The target was cellular retinoic acid-binding protein 1-like, from Petromyzontidae.

Target sequence: MTNFTGTWKLKTSENFEEYLHTLGVSHVTKKISTCSRPTVHISQDGDNFHIRVSSFRTAESNFTVGQEFEEDGPWQGLRLRSLVKWAGPGKLSCIQRPVSGEGQPIFWTREIVNGDLVLNLTFKNVSCSRVFAKTQETTL

Starting minibinder sequence: QKRREISKEEFKEFLKKIERYADAAKENGDEKLYKLFKEYYEFIMEYFKRYFEEGGGMDPDQVEEAANFLDNSKGYLEKLYNELLKRIKQ

A model of the two together, with the target as the first chain:
Amino acid sequence: MTNFTGTWKLKTSENFEEYLHTLGVSHVTKKISTCSRPTVHISQDGDNFHIRVSSFRTAESNFTVGQEFEEDGPWQGLRLRSLVKWAGPGKLSCIQRPVSGEGQPIFWTREIVNGDLVLNLTFKNVSCSRVFAKTQETTL
Amino acid sequence: QKRREISKEEFKEFLKKIERYADAAKENGDEKLYKLFKEYYEFIMEYFKRYFEEGGGMDPDQVEEAANFLDNSKGYLEKLYNELLKRIKQ
Repeated sequence: MTNFTGTWKLKTSENFEEYLHTLGVSHVTKKISTCSRPTVHISQDGDNFHIRVSSFRTAESNFTVGQEFEEDGPWQGLRLRSLVKWAGPGKLSCIQRPVSGEGQPIFWTREIVNGDLVLNLTFKNVSCSRVFAKTQETTL
Repeated sequence: QKRREISKEEFKEFLKKIERYADAAKENGDEKLYKLFKEYYEFIMEYFKRYFEEGGGMDPDQVEEAANFLDNSKGYLEKLYNELLKRIKQ
């Protein structure tokens, strides 16, 4: 059974700027995002996940696989209703829909591939790939 | 390893500079450039509030990323402003 628990640091990123452009985020948001190397903290207990993404802003989500939940979207004011499912023993898939009912869905997958965490994001047929390497956890 | 810190004075001076750039663009009818300068102003103002007014709600990596963004933005915005000034003189 694959466990996603760990601290993960961005290693490579492909097509992220085009993905953000398609999402409609501001010019400034695109610029800061291309300068960022986020750290992702994942805690998993069975089907229960806590994911914290730390970069110029911090985003958190708590979910149970198979149960819908609400979370903040990629820009201020967007709320998403998300559903995560297992797409294989080491792969999660997610569909996110605007709570307002207006707009296209956002898709992501997270998969452990050769010890790396691979994130794929898709919106309106534009996809990007971001690969994270596992790091040692930092203690205070 | 030394991490770059951002002083309150540095944020304030940069915000004032962006404001002058935006005013110049507006006064000269460059609406696209005006909107760009205003967007940077609003984003930098948000960092200022988070960093100094909301109890330092940024961790060290976020501070470093903000500093790098500031440094990159200063050069870029100054270049755009100087290009505007050259167009005005013609």

However plausible they seem, the structures and binding effects described here were computed, not measured.

The first mutant paired p.Glu39Thr in the binder's helix 2 with p.Glu65Arg in helix 3, and it scored below the starting design. Glu39 had hydrogen-bonded to target Ser26 and the backbone of His27 and Val28, while Glu65 had bonded to the backbone of target Arg37 and Phe56. Losing either carboxylate may have mattered, but the mutant could not be placed reliably on the target. The starting sequence remained the working design.

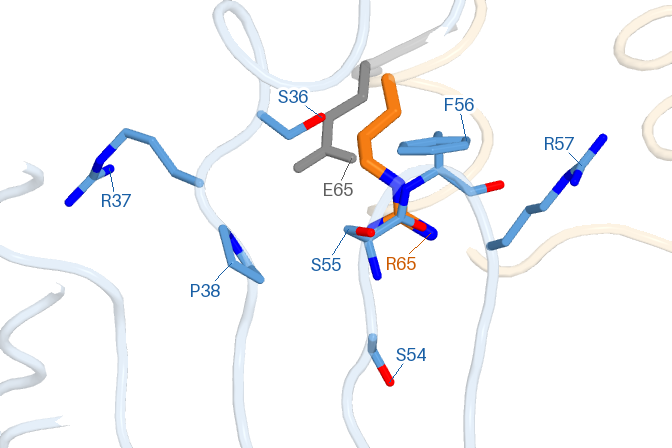
The p.Glu65Arg swap, laid onto the earlier pose near target Ser36, Arg37 and Phe56, with the old side chain gray, the new one orange and target residues blue. Only one of the repeated predictions is pictured each time, with dashes for its possible hydrogen bonds; only those that persist from model to model count as bonds in the text.

With p.Tyr40Gln, in helix 2, the binder was less likely to bind, by the model. The tyrosine had rested against His27 and Val28 on a target helix, and without it no dependable binding arrangement emerged. Glutamine, being flexible and polar, probably made a poor substitute for a broad ring on that surface.

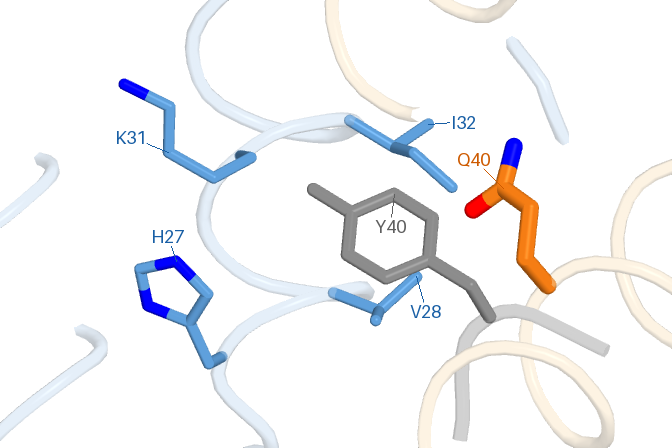
The p.Tyr40Gln swap beside target His27, Val28, Lys31 and Ile32.

Two helix 3 swaps, p.Glu65Tyr and p.Tyr76Trp, together scored below the working design. Glu65 had lain against target Ser36 and Ser55 as well as bonding to nearby backbone, whereas Tyr76 had only grazed target His27. The larger rings may have been hard to accommodate, although the predicted complex was too uncertain to show a clash.

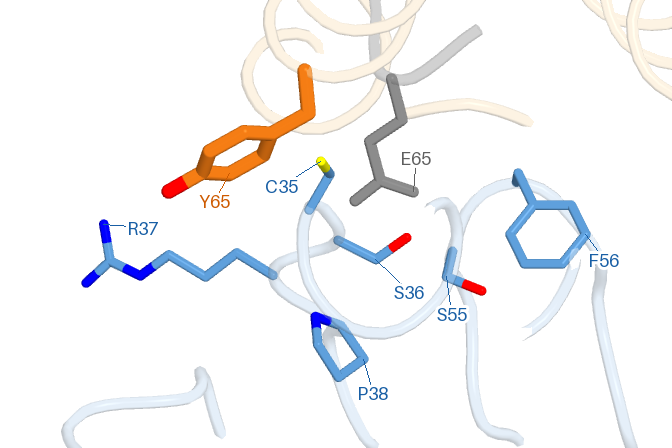
The p.Glu65Tyr swap near target Ser36, Arg37, Ser55 and Phe56.

The modelled interface deteriorated with p.Phe69Arg, in helix 3. Phe69 had covered the aliphatic side chains of target Val28 and Ile32, and the mutant found no convincing placement. Burying a charge against hydrocarbon costs hydration and offers no compensating partner, which plausibly explained the loss.

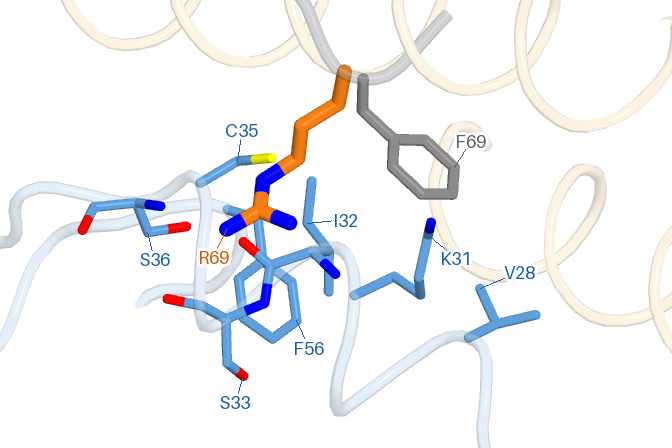
The p.Phe69Arg swap, superimposed on the earlier pose near target Val28, Lys31 and Ile32.

The helix 2 swap p.Tyr47Phe improved the modelled interface. Both rings lay against target Phe56, so removing the hydroxyl preserved the aromatic contact and perhaps suited the nonpolar surroundings better. Elsewhere, binder Ala66 came into contact with Phe56, and binder Arg50 ceased to lean on target Arg57. Phe47 was carried forward in the working design.

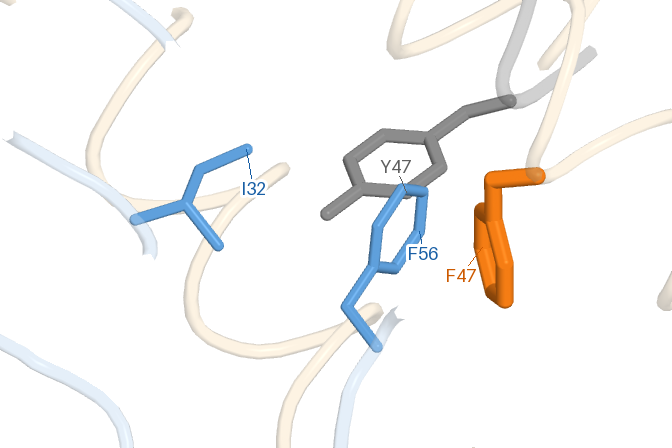
The p.Tyr47Phe swap with target Ile32 and Phe56.

Next, p.Tyr76Glu in helix 3 scored about level with the working design. Where tyrosine had merely brushed target His27, glutamate hydrogen-bonded to it and formed a salt bridge with target Lys31. Binder Glu39 gained a hydrogen bond to target Ser26 and Phe47 reached target Ile32, but Ala66 lost its contact with Phe56. Exposed polar pairs compete with water, which may be why the new bonds brought no net gain. The swap was set aside.

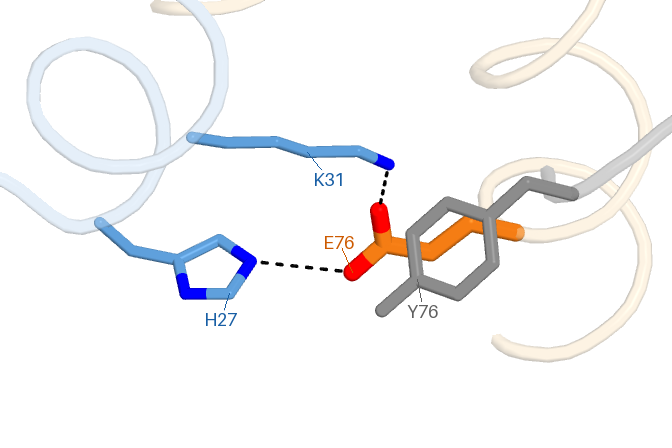
The p.Tyr76Glu swap facing target His27 and Lys31.

The charge reversal p.Glu39Lys left the binder far less likely to bind, by the model. In the working design, Glu39 made only glancing contact with target Ser26, His27 and Val28, so its contacts alone did not explain so large a drop. Those residues lay at the start of a target helix, where free backbone NH groups generally favor a negative charge. Lysine probably opposed that preference, though its own position could not be established.

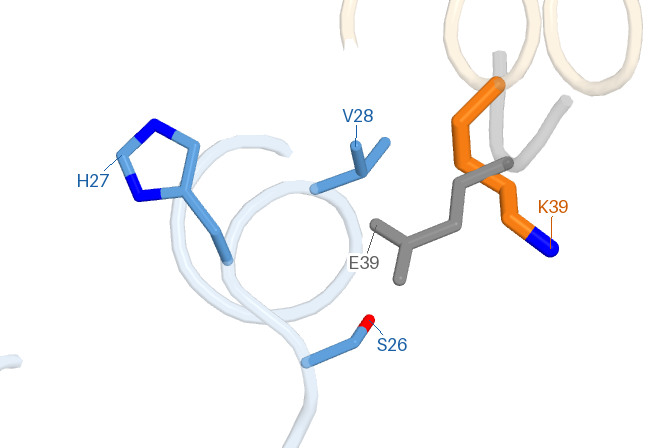
The p.Glu39Lys swap next to target Ser26, His27 and Val28.

Combining p.Asp23Lys with p.Tyr76Glu made little difference to predicted binding. Position 23, in helix 1, had no lasting contact with the target under either charge. Glu76 again engaged target His27 and Lys31, and Glu39 again bonded to target Ser26. These polar contacts thus recurred without a clear benefit, and the working design stayed as it was.

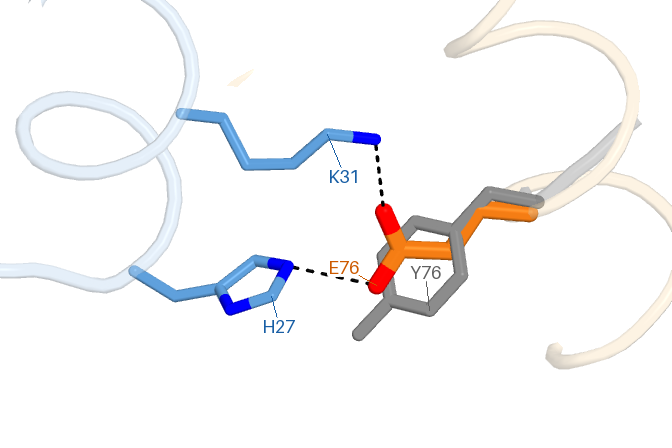
The p.Tyr76Glu swap near target His27 and Lys31, with the old binder laid onto the new pose.

The mutant carrying p.Arg50Asp, in helix 2, scored far below the working design. Arg50 had hydrogen-bonded to the backbone of Phe56 in a target loop. Aspartate is much shorter, and its charged side chain cannot donate a hydrogen bond, so it probably could not maintain that link. The model no longer settled on a binding geometry.

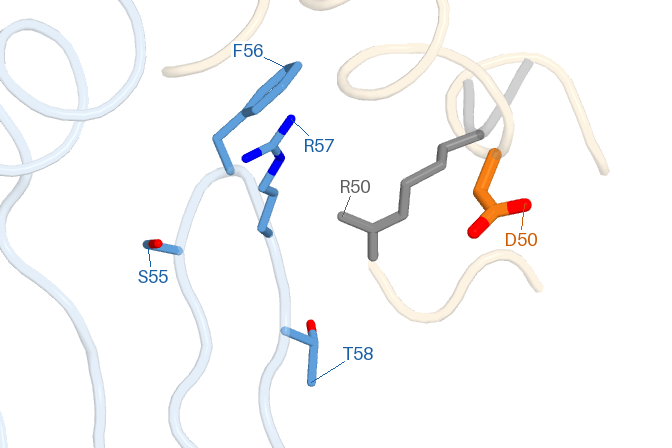
The p.Arg50Asp swap, overlaid on the earlier pose beside target Ser55, Phe56, Arg57 and Thr58.

When p.Glu65Met was made together with p.Tyr76Glu, the modelled interface improved. Glu65 had touched target Ser36 and bonded to the backbone of Arg37; methionine gave up that bond but nestled against Ile32, Ser36 and Phe56. Glu76 bonded to target His27 and Lys31 and also rested on the histidine. Binder Glu39 gained its bond to Ser26, while Gln62 and Ala66 lost packing against target Ser55 and Phe56, respectively.

Because Glu76 alone had been neutral, the gain pointed to Met65, whose flexible, nonpolar chain could bridge two hydrophobic target residues. Whether it needed Glu76 alongside was not tested. Both swaps entered the working design.

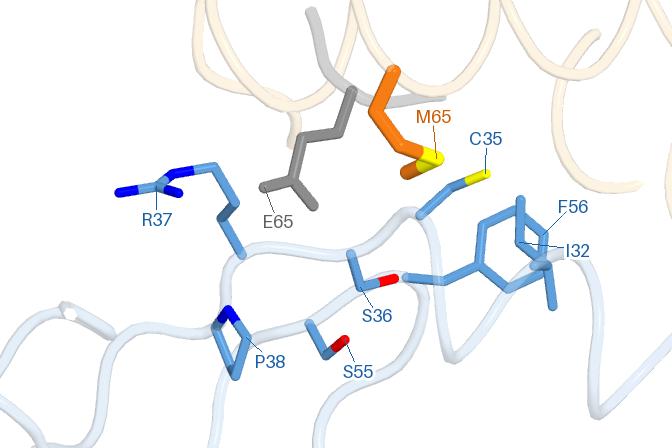
The p.Glu65Met swap among target Ile32, Ser36, Arg37 and Phe56.

A mutant combining p.Glu46Met, p.Pro60Glu, p.Asp71Lys and p.Leu77Ile scored above the working design. In helix 2, position 46 exchanged a salt bridge with target Arg57 for a light touch on Phe56. The other three positions, all in helix 3, had no persistent target contact before or after, although binder Asp61 now pressed against target Lys9. The contacts offered no clear explanation, and no single swap could be credited. All four were kept.

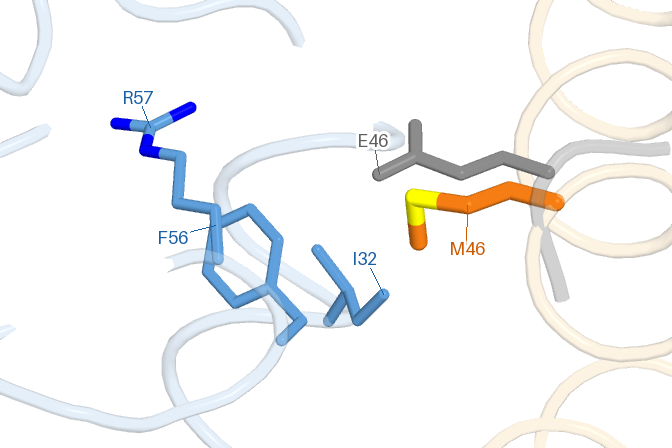
The p.Glu46Met swap near target Ile32, Phe56 and Arg57.

With p.Leu36Ala and p.Glu39Ala, both in helix 2, the modelled interface deteriorated sharply. Leu36 had only skimmed target His27 and Val28, but Glu39 by now hydrogen-bonded to target Ser26 and Thr29 and lay against Val28. A methyl group could supply neither those bonds nor that reach, and the binder's placement became uncertain. Losing Glu39 seemed the likelier cause, although the two swaps were not separated.

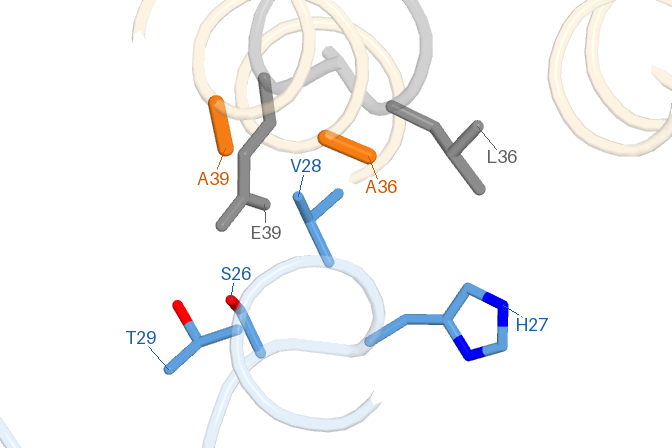
The p.Leu36Ala and p.Glu39Ala swaps beside target Ser26, His27, Val28 and Thr29.

The single swap p.Phe43Thr made the binder less likely to bind, by the model. From helix 2, Phe43 had spanned target Val28, Thr29, Ile32 and Phe56, joining the target's helix to its loop, whereas threonine reached only Val28. Binder Leu36 picked up target His27, but Glu39 lost its bond to Thr29 and Asp61 its packing against Lys9. The small side chain apparently left too much of the hydrophobic patch uncovered.

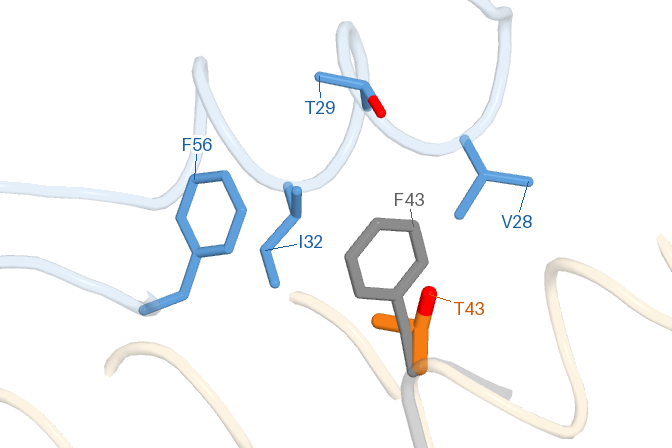
The p.Phe43Thr swap with target Val28, Thr29, Ile32 and Phe56.

Together, p.Phe43Gly, p.Asn68Pro, p.Phe69Leu and p.Ser73Asp scored far below the working design. They removed both phenylalanine rings that shared target Val28 and Ile32, and no trustworthy complex was predicted. Asn68 had made no steady contact, and Ser73 had only just reached target Lys31. Glycine and proline also tend to destabilize helices, so damage to the fold may have added to the lost packing.

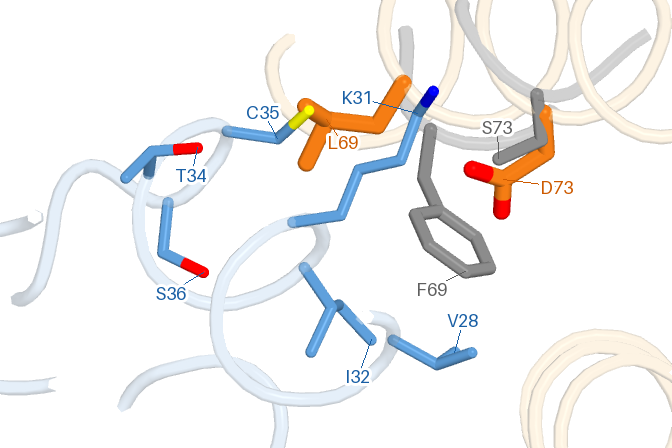
The p.Phe69Leu and p.Ser73Asp swaps, laid onto the earlier pose near target Val28, Lys31 and Ile32.

The p.Phe69Arg swap was then tried in the current working design, and the mutant was far less likely to bind, by the model. Here Phe69 had contacted target Lys31 as well as Val28 and Ile32, so arginine would presumably have met a like charge in addition to a nonpolar surface. As before, the binder could not be positioned with confidence.

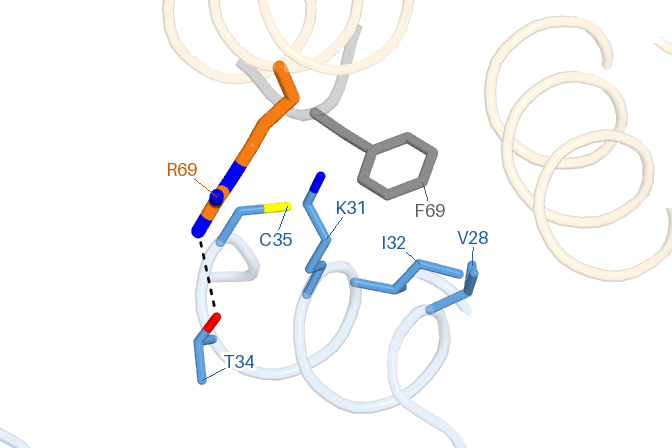
The p.Phe69Arg swap beside target Val28, Lys31, Ile32 and Cys35.

Pairing p.Tyr40Asn in helix 2 with p.Gln62Met in helix 3 caused a large deterioration in the modelled interface. Asn40 still touched target Val28 but lost the tyrosine's contact with Lys31. Met62 sat against target Ser55 without the backbone hydrogen bond that glutamine had made, and binder Asn72 lost its backbone hydrogen bond to Lys31. Either swap could have contributed, though the earlier glutamine mutant also suggested that position 40 preferred its ring to an amide.

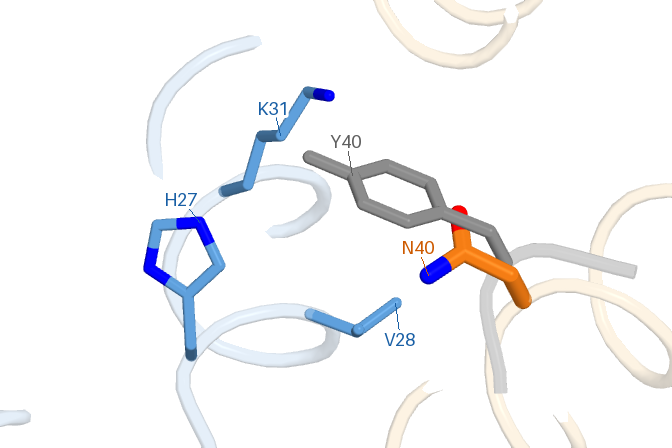
The p.Tyr40Asn swap near target His27, Val28 and Lys31.

The mutant with p.Arg50Lys and p.Asn72Leu scored on a par with the working design. Lys50 only grazed target Phe56, and Leu72, in helix 3, only brushed target Cys35. The former hydrogen bonds to Phe56 and Lys31 disappeared, as did the packing of binder Asp61 against target Lys9. Those bonds therefore seemed dispensable, and the earlier aspartate at position 50 may have suffered more from its charge or shortness than from a missing bond. Neither swap was retained.

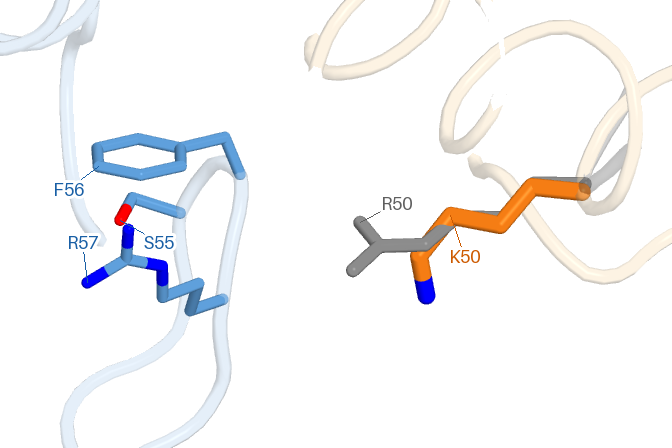
The p.Arg50Lys swap alongside target Ser55, Phe56 and Arg57.

The combination of p.Glu39Asp, p.Arg50Ile, p.Asp61Leu and p.Glu76Asp fell far below the working design. The two new aspartates kept their charge but had less reach toward target Ser26 and Thr29 from position 39, and His27 and Lys31 from position 76. Nonpolar side chains at 50 and 61 could not reproduce the hydrogen bond to target Phe56 or the salt bridge with target Lys9. With no reliable structure for the mutant, these effects could not be disentangled.

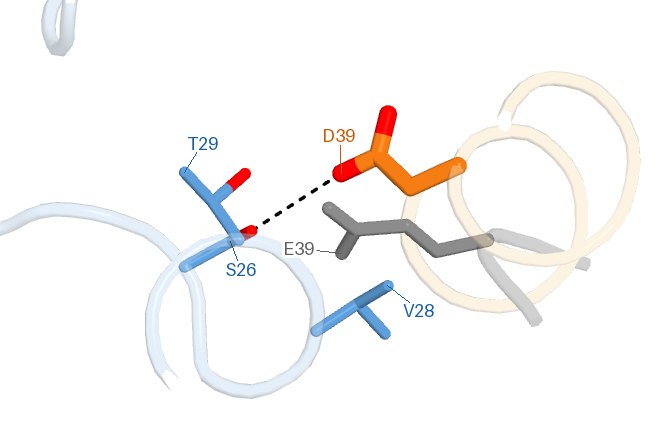
The p.Glu39Asp swap with target Ser26, Val28 and Thr29.

In helix 1, p.Ile6Arg made the binder more likely to bind, by the model. Neither isoleucine nor arginine had any sustained contact with the target, so the interface did not explain the gain. An effect on the binder's own fold or surface was possible. The swap was kept.

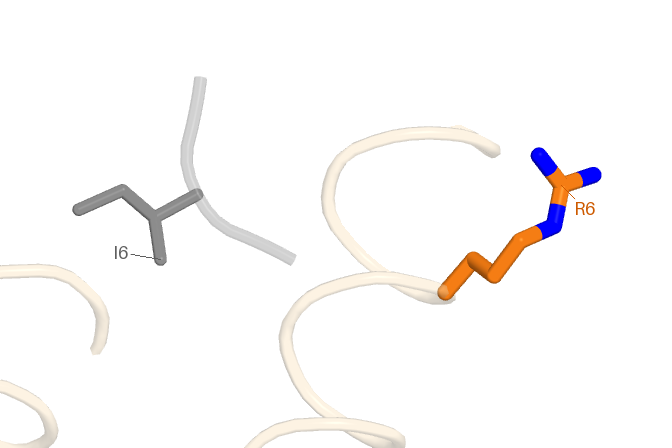
The p.Ile6Arg swap, with the old binder laid onto the new pose and no target residue close enough to draw.

That mutant was the best design overall, scoring far above the start with a confidently predicted interface. It carried p.Ile6Arg, p.Glu46Met, p.Tyr47Phe, p.Pro60Glu, p.Glu65Met, p.Asp71Lys, p.Tyr76Glu and p.Leu77Ile.

Final sequence: QKRRERSKEEFKEFLKKIERYADAAKENGDEKLYKLFKEYYEFIMMFFKRYFEEGGGMDEDQVEMAANFLKNSKGEIEKLYNELLKRIKQ

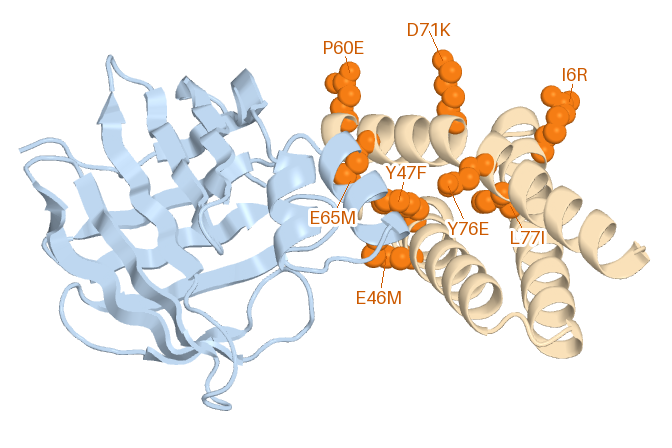
The whole final complex, with the target pale blue, the binder pale orange and side chains that differ from the start as orange spheres.

Against this target, the predictions favored a binder whose helices 2 and 3 covered the hydrophobic patch of Val28, Ile32 and Phe56. Binder Tyr40, Phe43 and Phe69 formed the aromatic center, supported by phenylalanine at 47 and a flexible, nonpolar methionine at 65, with Leu36 and Met46 adding contact. Around that center, the predictions favored glutamate at 39, facing target Ser26 and Thr29, and a long, positive side chain at 50, near target Phe56. Binder Asp61, Gln62 and Glu76 supplied polar partners for target Lys9, the Ser55 backbone, and His27 with Lys31, respectively, although none was shown to help alone. The changes to avoid, by the model, were small, polar or charged replacements for the central rings, loss of the glutamate at 39, and a short acidic side chain at 50.